# Mutational analysis of a nanobody against a surface-adhesin protein E-like domain

The site on this betaproteobacterial surface-adhesin protein E-like domain-containing protein poses a mixed chemical problem. Aliphatic and aromatic side chains lie beside charged residues and exposed backbone groups, so a binder must cover nonpolar surface without leaving polar groups buried and unpaired. All structures and binding outcomes here are computed predictions, and experiments might show otherwise.

Target sequence: MKTWASLFVILVLLGVMSWYWQSWDRNPEQKGKFQVYQSSDKLELSLDLDAIANVNEGFVRFVNQERFAATKQEPGLGISYQVRRLEGRADCKTRQYAFVNTSYWSAEGKHIYTQMFQLQRFNWTFVPVEPDSIADTMLQIVCRMAPEAPRQNIE

Starting nanobody (VHH) sequence: EVQLLESGGGEVQPGGSLRLSCAASGFTFSSSDMSWYRQAPGKQREWVSTIFSSGNTGYAESVKGRFTISRDNAKNTLYLQMSSLRAEDTAVYYCAKEGTYGGLIYSGDEPYWGQGTLVTVKP

Predicted starting complex, target first:
């Protein structure tokens, strides 16, 4: 009786561990195709071209990557990082964007930390894009690379 | 070094007006994008408005039509004209020089901040 209960618990734990390891293997460090659109000796800006997708309410999801030359600290989280990724929403009709989540990575592309919750829609701050600015370059790539929307949503 | 000094804050009745100023030094003002941010008690700092070096402007939806950003490149001064003020506009207002990658609000280089000026709209 006790032997059977112990065996059942062990099998359940092994199943959970296997599922957890498969989740790790299925989601290793993100390797997306990043296109650099601005670079300096202190900071490189790039877009994950594989992350660009249409989402609800006519927005385009994108991921902006900041690669810093120096190691950065985030004291509120107790982490060190060299890469910050900002998930955004673009409104390609009004030419505005908002960042809605943040994740932190090592220089080698290893995941360190992701904010547990994406910002809710009412907390999004859309900001305009100046023509011929760095943000304009970012948005042109995001809006050109977006998959074609359903026909009734196309300008 | 970059220096930003806000002034013009104070108490005002609902529906009133205030003009904020920001004296800037330590950088080429005319080639910089300049912004106003605000922080209400217990809330995160939020973007209010930007005036680009081109003179183009942008506004947060909550202030559009009520606030006007402007700049005087000869005086190295940024302005925010606030009208039709409401209780929810009560906050510390910050002048900001956007970083070298400045056209990318909330991303890129960290902006340089002033110390802020308090605006209180009485209930």
């Amino acid at each position: 009786m006790k032997t059977w209960a112990s065996l059942f618990v062990i099998l359940v734990l092994l199943g959970v561990m296997s599922w957890y390891w498969q989740s790790w293997d299925r989601n290793p460090e993100q390797k997306g195709k990043f296109q650099v659109y601005q670079s300096s000796d202190k900071l490189e800006l790039s877009l994950d071209l594989d992350a660009i997708a249409n989402v609800n309410e006519g927005f385009v999801r994108f991921v902006n990557q900041e690669r810093f030359a120096a190691t950065k600290q985030e004291p509120g989280l107790g982490i060190s990082y060299q890469v910050r990724r900002l998930e955004g929403r673009a409104d390609c009709k009004t030419r505005q964007y908002a960042f809605v989540n943040t994740s932190y990575w090592s220089a080698e592309g290893k995941h360190i930390y992701t904010q547990m919750f994406q910002l809710q829609r009412f907390n999004w701050t859309f900001v305009p894009v100046e023509p011929d600015s760095i943000a304009d370059t970012m948005l042109q790539i995001v809006c050109r690379m977006a998959p074609e929307a359903p026909r009734q949503n196309i300008e | 070094e970059v220096q930003l000094l806000e002034s013009g804050g104070g108490e005002v009745q609902p529906g009133g007006s205030l003009r904020l100023s920001c004296a800037a030094s330590g950088f080429t003002f005319s080639s910089s994008d300049m912004s106003w941010y605000r922080q209400a008690p217990g809330k995160q700092r939020e973007w209010v408005s930007t005036i680009f070096s081109s003179g183009n402007t942008g506004y947060a939806e909550s202030v559009k039509g009520r606030f006007t950003i402007s700049r005087d490149n000869a005086k190295n001064t940024l302005y925010l004209q606030m009208s039709s003020l409401r209780a929810e506009d009560t906050a510390v207002y910050y002048c900001a020089k956007e970083g070298t990658y400045g056209g990318l609000i909330y991303s890129g280089d960290e902006p340089y901040w002033g110390q802020g000026t308090l605006v209180t709209v009485k209930p």

Numbering runs sequentially along each chain, without an antibody scheme, and residues belong to the binder unless marked as the target's. In the starting model, Y101 of CDR3 lies against target Q38, L43, L45 and I134, while L104 meets target L45, A135 and M138. CDR2 gathers around target E130, and framework W47 covers target T125, V127 and P128. Each variant is made from and compared with the parent sequence, meaning the best design so far.

Variant 1. F52Y/Y101Q pushes predicted binding sharply downward. In the parent sequence, F52 rests against target E130, and Y101 supplements its packing with hydrogen bonds to target S40 and the backbone of target L43. The variant cannot be placed reliably on the target, so its contacts are unknown. Losing the aromatic ring at 101 is a plausible cost, but the mutations are not separated.

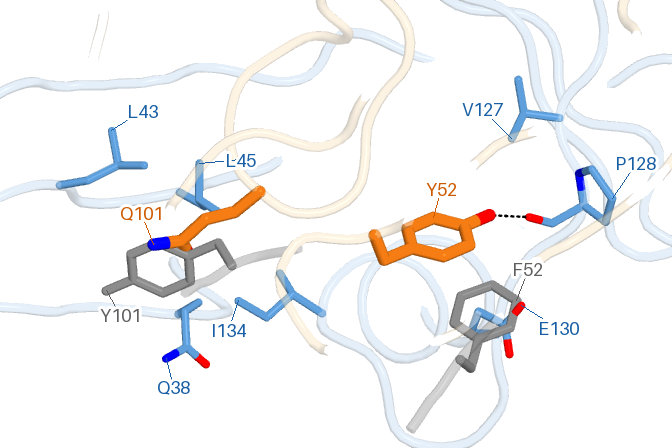
F52Y/Y101Q is shown near target L43, L45, E130 and I134, with old side chains gray, new ones orange and target residues blue. In every panel, a dashed line is a polar contact in that particular model; only those that persist from model to model count as bonds in the text.

Variant 2. For S107N/G108W, the predicted consequence is that binding worsens. S107 originally hydrogen-bonds to target N64 and E66 and touches target F99, while the G108 backbone also bonds to target E66. No dependable binding geometry emerges for the variant. Larger side chains may crowd this close approach to the target's strands.

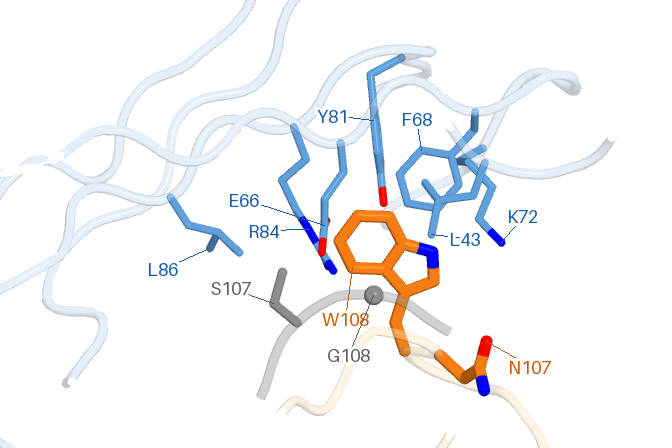
S107N/G108W is laid onto the parent pose near target E66, F68 and R84.

Variant 3. Carrying S107P/D109E, the binder is predicted to interact more weakly than the parent sequence does. Proline removes the hydroxyl and backbone NH of a residue that bonds to target N64 and E66, whereas D109 only grazes target L43. Proline might also distort the loop, but the variant's placement is too uncertain to tell.

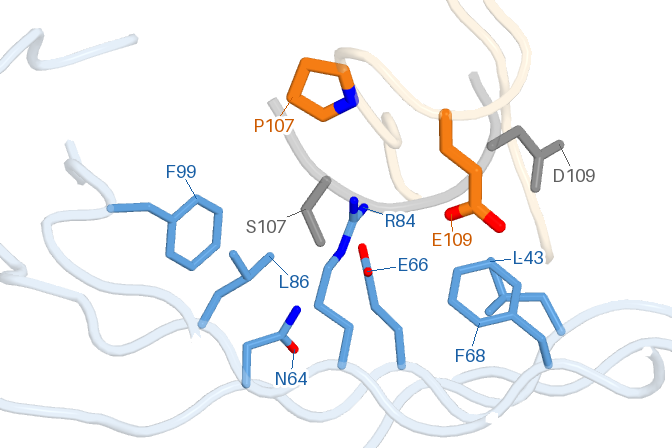
S107P/D109E is laid onto the parent pose near target L43, N64, E66 and F99.

Variant 4. It seems from the prediction that L104M/I105L is unfavorable to binding. In the parent sequence, L104 occupies the nonpolar patch at target L45, A135 and M138, and I105 touches target V127 while bonding through its backbone to target Y97. Both replacements remain hydrophobic, which suggests that shape matters, although no trustworthy model of the new contacts is available.

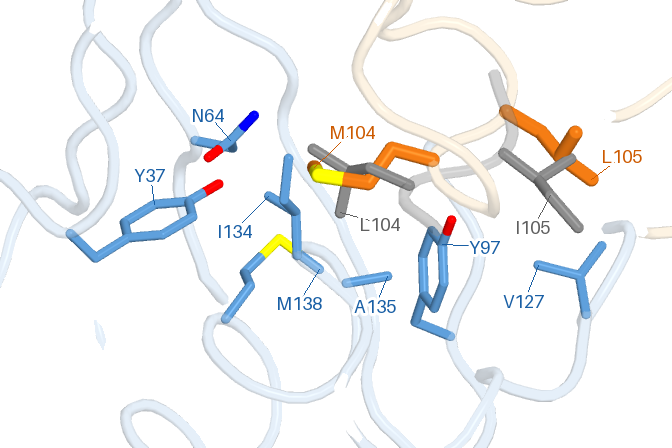
L104M/I105L is shown with target Y97, V127, A135 and M138.

Variant 5. Y101F/D109I moves computed binding downward. Phenylalanine keeps the ring at 101 but lacks the hydroxyl available for hydrogen bonding near target S40. Isoleucine removes a charge at the margin of target L43. The variant's binding mode is unresolved, and either mutation could be responsible. The starting design remains the parent sequence.

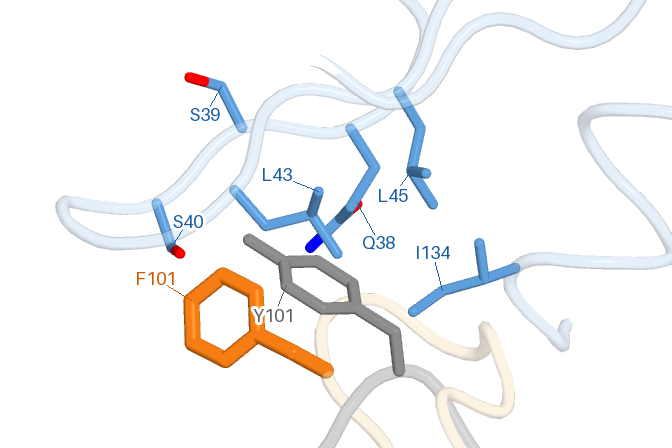
Y101F is laid onto the parent pose near target S40, L43, L45 and I134.

Variant 6. With Y106L/S107A, predicted binding improves, and this variant becomes the parent sequence. The binder shifts on the target: position 106 moves from target T125 and V127 to target E66, and position 107 trades its hydrogen bonds for packing against target R84. Framework Y37 and Q44 now reach target T125 and the target W124 backbone, respectively, while Y101 releases target Q38 and the target S40 backbone. The smaller side chains may permit a better overall seating, though neither can be credited alone.

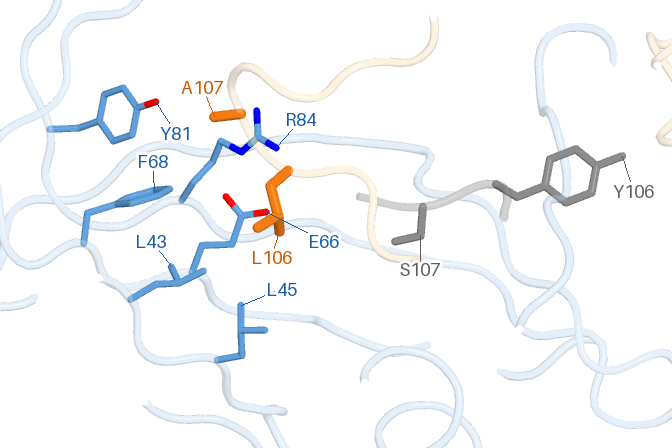
Y106L/S107A is shown near target E66, F68 and R84, with the old binder laid onto the new pose.

Variant 7. Carrying F52L/G102I, the binder forms a far weaker modelled interaction than the parent sequence. Before mutation, F52 contacts target V129 and E130, and the G102 backbone hydrogen-bonds to the helical backbone of target I134 and A135. So close an approach probably leaves little room for isoleucine. However, the variant has no reliable pose, and F52L may contribute.

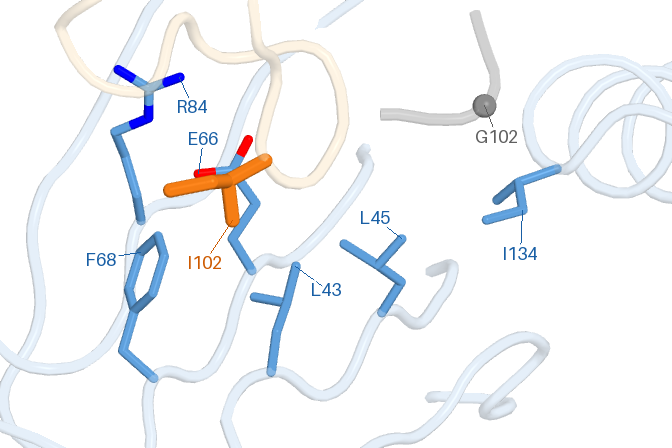
G102I is laid onto the parent pose near target L43, L45 and I134.

Variant 8. E98L/G99V appears strongly favorable to predicted binding, and both mutations are carried forward. Position 98 only brushes target V127 before and after, and position 99 has no persistent contact in either form, so direct contacts do not explain the gain. Elsewhere, L104 gains target Y97 and F99, binder Y37 bonds to the target F126 backbone, and F52 loses target V129. The pair may act indirectly, by shaping the base of CDR3 or removing a poorly accommodated charge.

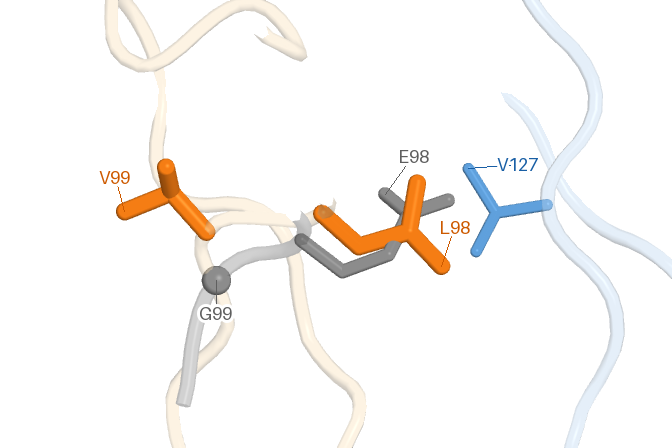
E98L/G99V is shown with target V127.

Variant 9. L104N leaves predicted binding about where it was, and the parent sequence is retained. Leucine lies against target Y97, F99, A135 and M138. In a shifted pose, asparagine meets target V129, E130 and A135 and bonds to the target E130 backbone. Y101 meanwhile exchanges target L45 and I134 for target E66 and F68. The new contacts, some of them polar, apparently offset the lost nonpolar packing.

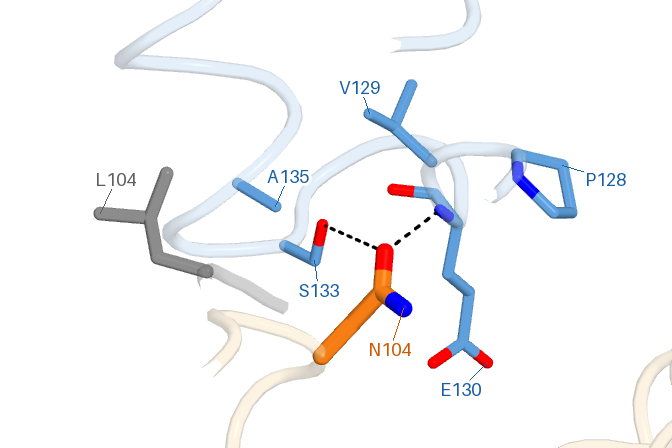
L104N is shown near target V129, E130 and A135, with the old binder laid onto the new pose.

Variant 10. In the case of L106S, computed binding worsens. Leucine rests against target E66, whereas serine touches target L86. Although A107 gains target F99, Y101 loses its packing against target L43, L45 and I134. The bulk of leucine may help hold the loop so that Y101 reaches this hydrophobic patch.

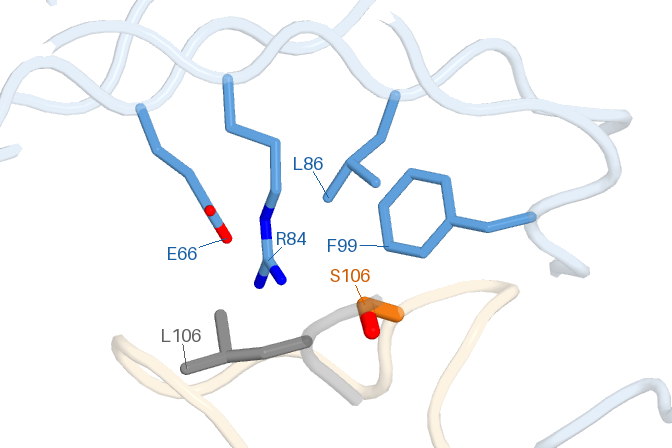
L106S is shown with target E66, R84, L86 and F99.

Variant 11. Bearing L104M/L106K, the binder is expected to bind far more weakly than the parent sequence. Methionine retains the partners of L104 and adds target L45. Lysine leaves target E66 for target R84 and L86, placing its positive charge near that of the arginine. Y101 and G102 both lose their hold on target I134. Charge repulsion is a reasonable explanation, although L104M is not tested alone.

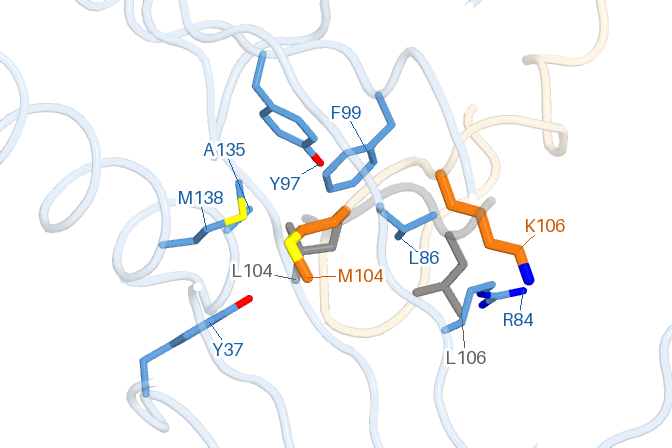
L104M/L106K is shown with target R84, L86, Y97, F99 and M138.

Variant 12. When placed in the parent sequence, G102T seems highly unfavorable to modelled binding. The backbone hydrogen bonds from glycine to target I134 and A135 disappear, and threonine makes no lasting contact. The neighbors also let go: Y101 loses target I134, G103 its bond to target Y97, and L104 target F99. This single mutation suggests that the loop needs the small size or backbone freedom of glycine, consistent with variant 7.

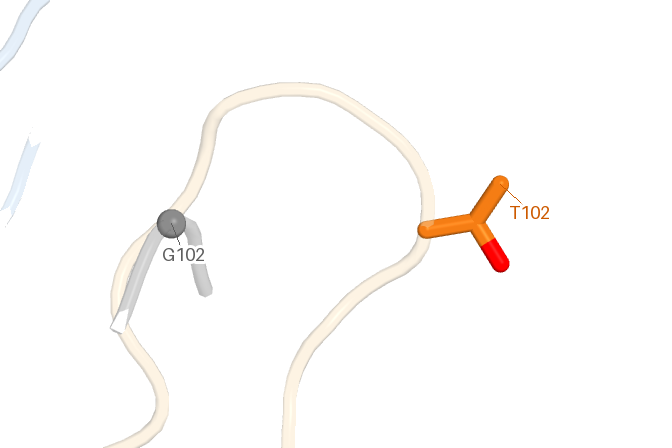
G102T is shown with the old binder laid onto the new pose and no target residue near enough to draw.

Variant 13. L104F drives predicted binding steeply downward. Phenylalanine keeps target Y97, F99 and A135, gives up target M138, and adds target L45 and I134, while Y101 loses target I134. The larger, rigid ring may compete with Y101 for space. Given that asparagine is tolerated, fit seems to matter more here than hydrophobicity alone.

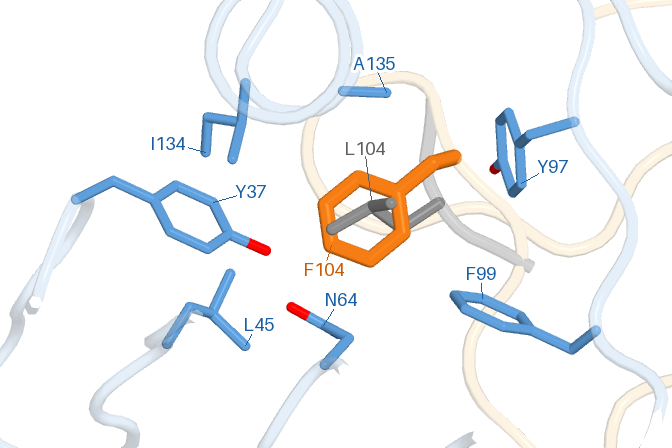
L104F is shown with target L45, Y97, F99, I134 and A135.

Variant 14. For T50S/Y101R, the computed result is that binding worsens greatly. Position 50 stays at the fringe of target P128. Arginine abandons the tyrosine's contacts with target L43, L45 and I134 and merely skims target F68. G102 also loses its bond to target I134, and A107 releases target R84. A charged side chain probably suits the nonpolar patch poorly, though a contribution from T50S cannot be excluded.

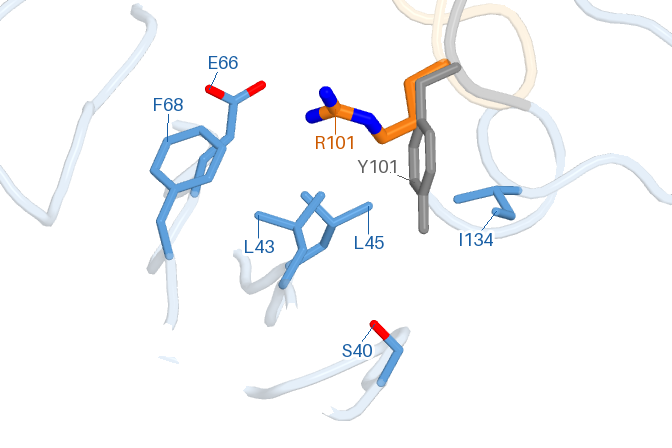
Y101R is shown with target L43, L45, F68 and I134.

Variant 15. Carrying G103M, the binder has a much weaker predicted interaction than the parent sequence. Glycine bonds through its backbone to target Y97, whereas methionine makes only glancing contact with target D132 through A135. Y101 loses target L45 and I134, and G102 loses its bond to the latter. As at 102, a side chain appears to keep the loop backbone from seating.

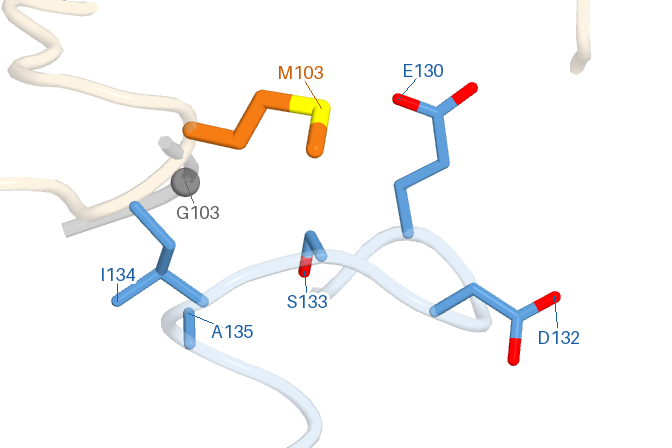
G103M is shown with target D132, S133, I134 and A135.

Variant 16. It seems that N56H/A107Y is strongly unfavorable to predicted binding. Histidine preserves the hydrogen bond to target E130. Tyrosine keeps the alanine's contacts with target R84 and L86, adds packing against target T102, and bonds to target Q115. These contacts do not explain the loss, and neither mutation can be singled out.

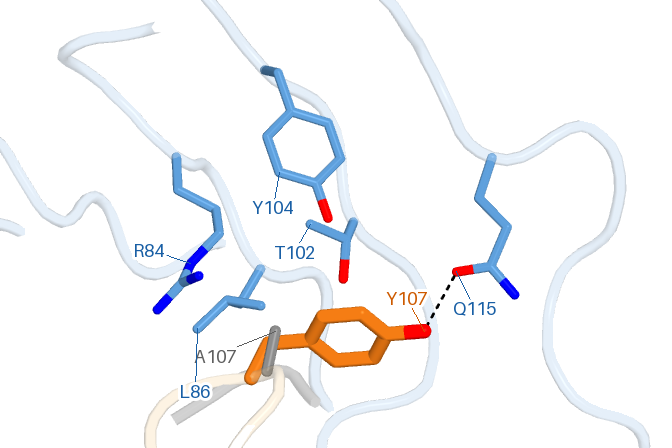
A107Y is shown with target R84, L86, T102 and Q115.

Variant 17. I105Q pushes predicted binding upward and is kept. The backbone hydrogen bond to target Y97 persists, while the side chain moves from target V127 to target F99. Its neighbors also gain packing, L104 against target L45 and L106 against target L43. Glutamine adds no modelled hydrogen bond to the target, so the benefit may come from a flexible, unbranched stem that lets this segment settle more closely.

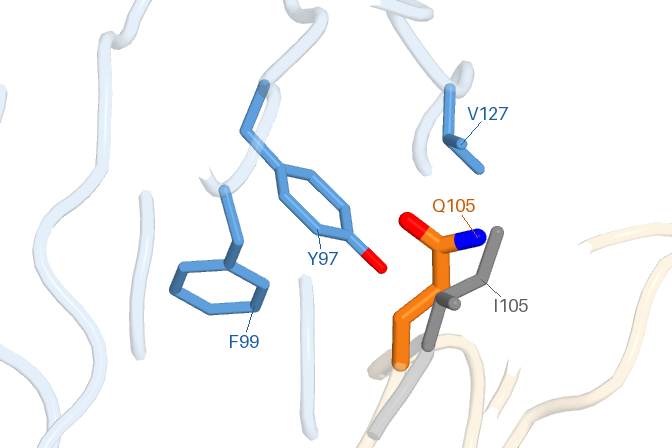
I105Q is shown with target Y97, F99 and V127.

The best design overall is variant 17, which carries E98L/G99V/I105Q/Y106L/S107A. It is predicted to bind far better than the starting design, and its interface is modelled with confidence.

Final sequence: EVQLLESGGGEVQPGGSLRLSCAASGFTFSSSDMSWYRQAPGKQREWVSTIFSSGNTGYAESVKGRFTISRDNAKNTLYLQMSSLRAEDTAVYYCAKLVTYGGLQLAGDEPYWGQGTLVTVKP

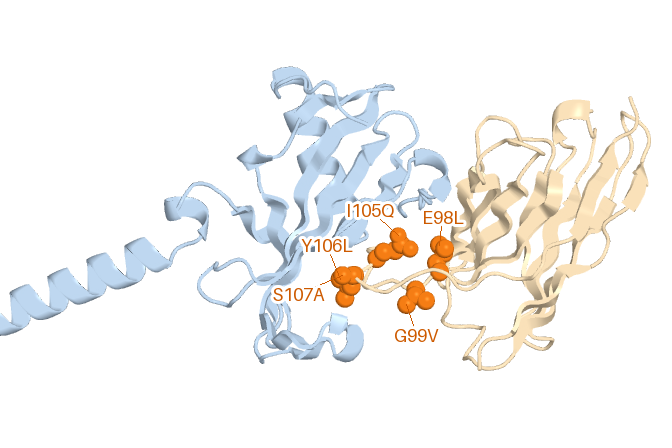
The final complex is shown with the target pale blue, the binder pale orange and the side chains that differ from the start as orange spheres.

The predictions favor an interface carried by CDR3 positions 101 to 107. Tyrosine at 101 covers target L43, L45 and I134, and glycines at 102 and 103 let the backbone bond to target I134, A135 and Y97. Leucine at 104 fills the patch formed by target L45, Y97, F99, A135 and M138, although asparagine does about as well in another pose. Glutamine is preferred to isoleucine at 105, and leucine at 106 paired with alanine at 107 suits the surface around target E66, R84 and L86. Leucine and valine at 98 and 99 are favored as a pair, despite scarcely meeting the target. Around this core, F52, S54 and N56 engage target E130, while framework Y37, Q44, W47 and W113 lie along the target segment from R121 to P128.

The predictions argue most directly against replacing either glycine, placing phenylalanine at 104, or shrinking 106 to serine. Paired mutations suggest, less firmly, avoiding glutamine or arginine at 101, a positive charge at 106 beside target R84, and a bulky residue at 107. In general, they favor side chains that keep the loop backbone and Y101 seated over those that simply add contacts of their own.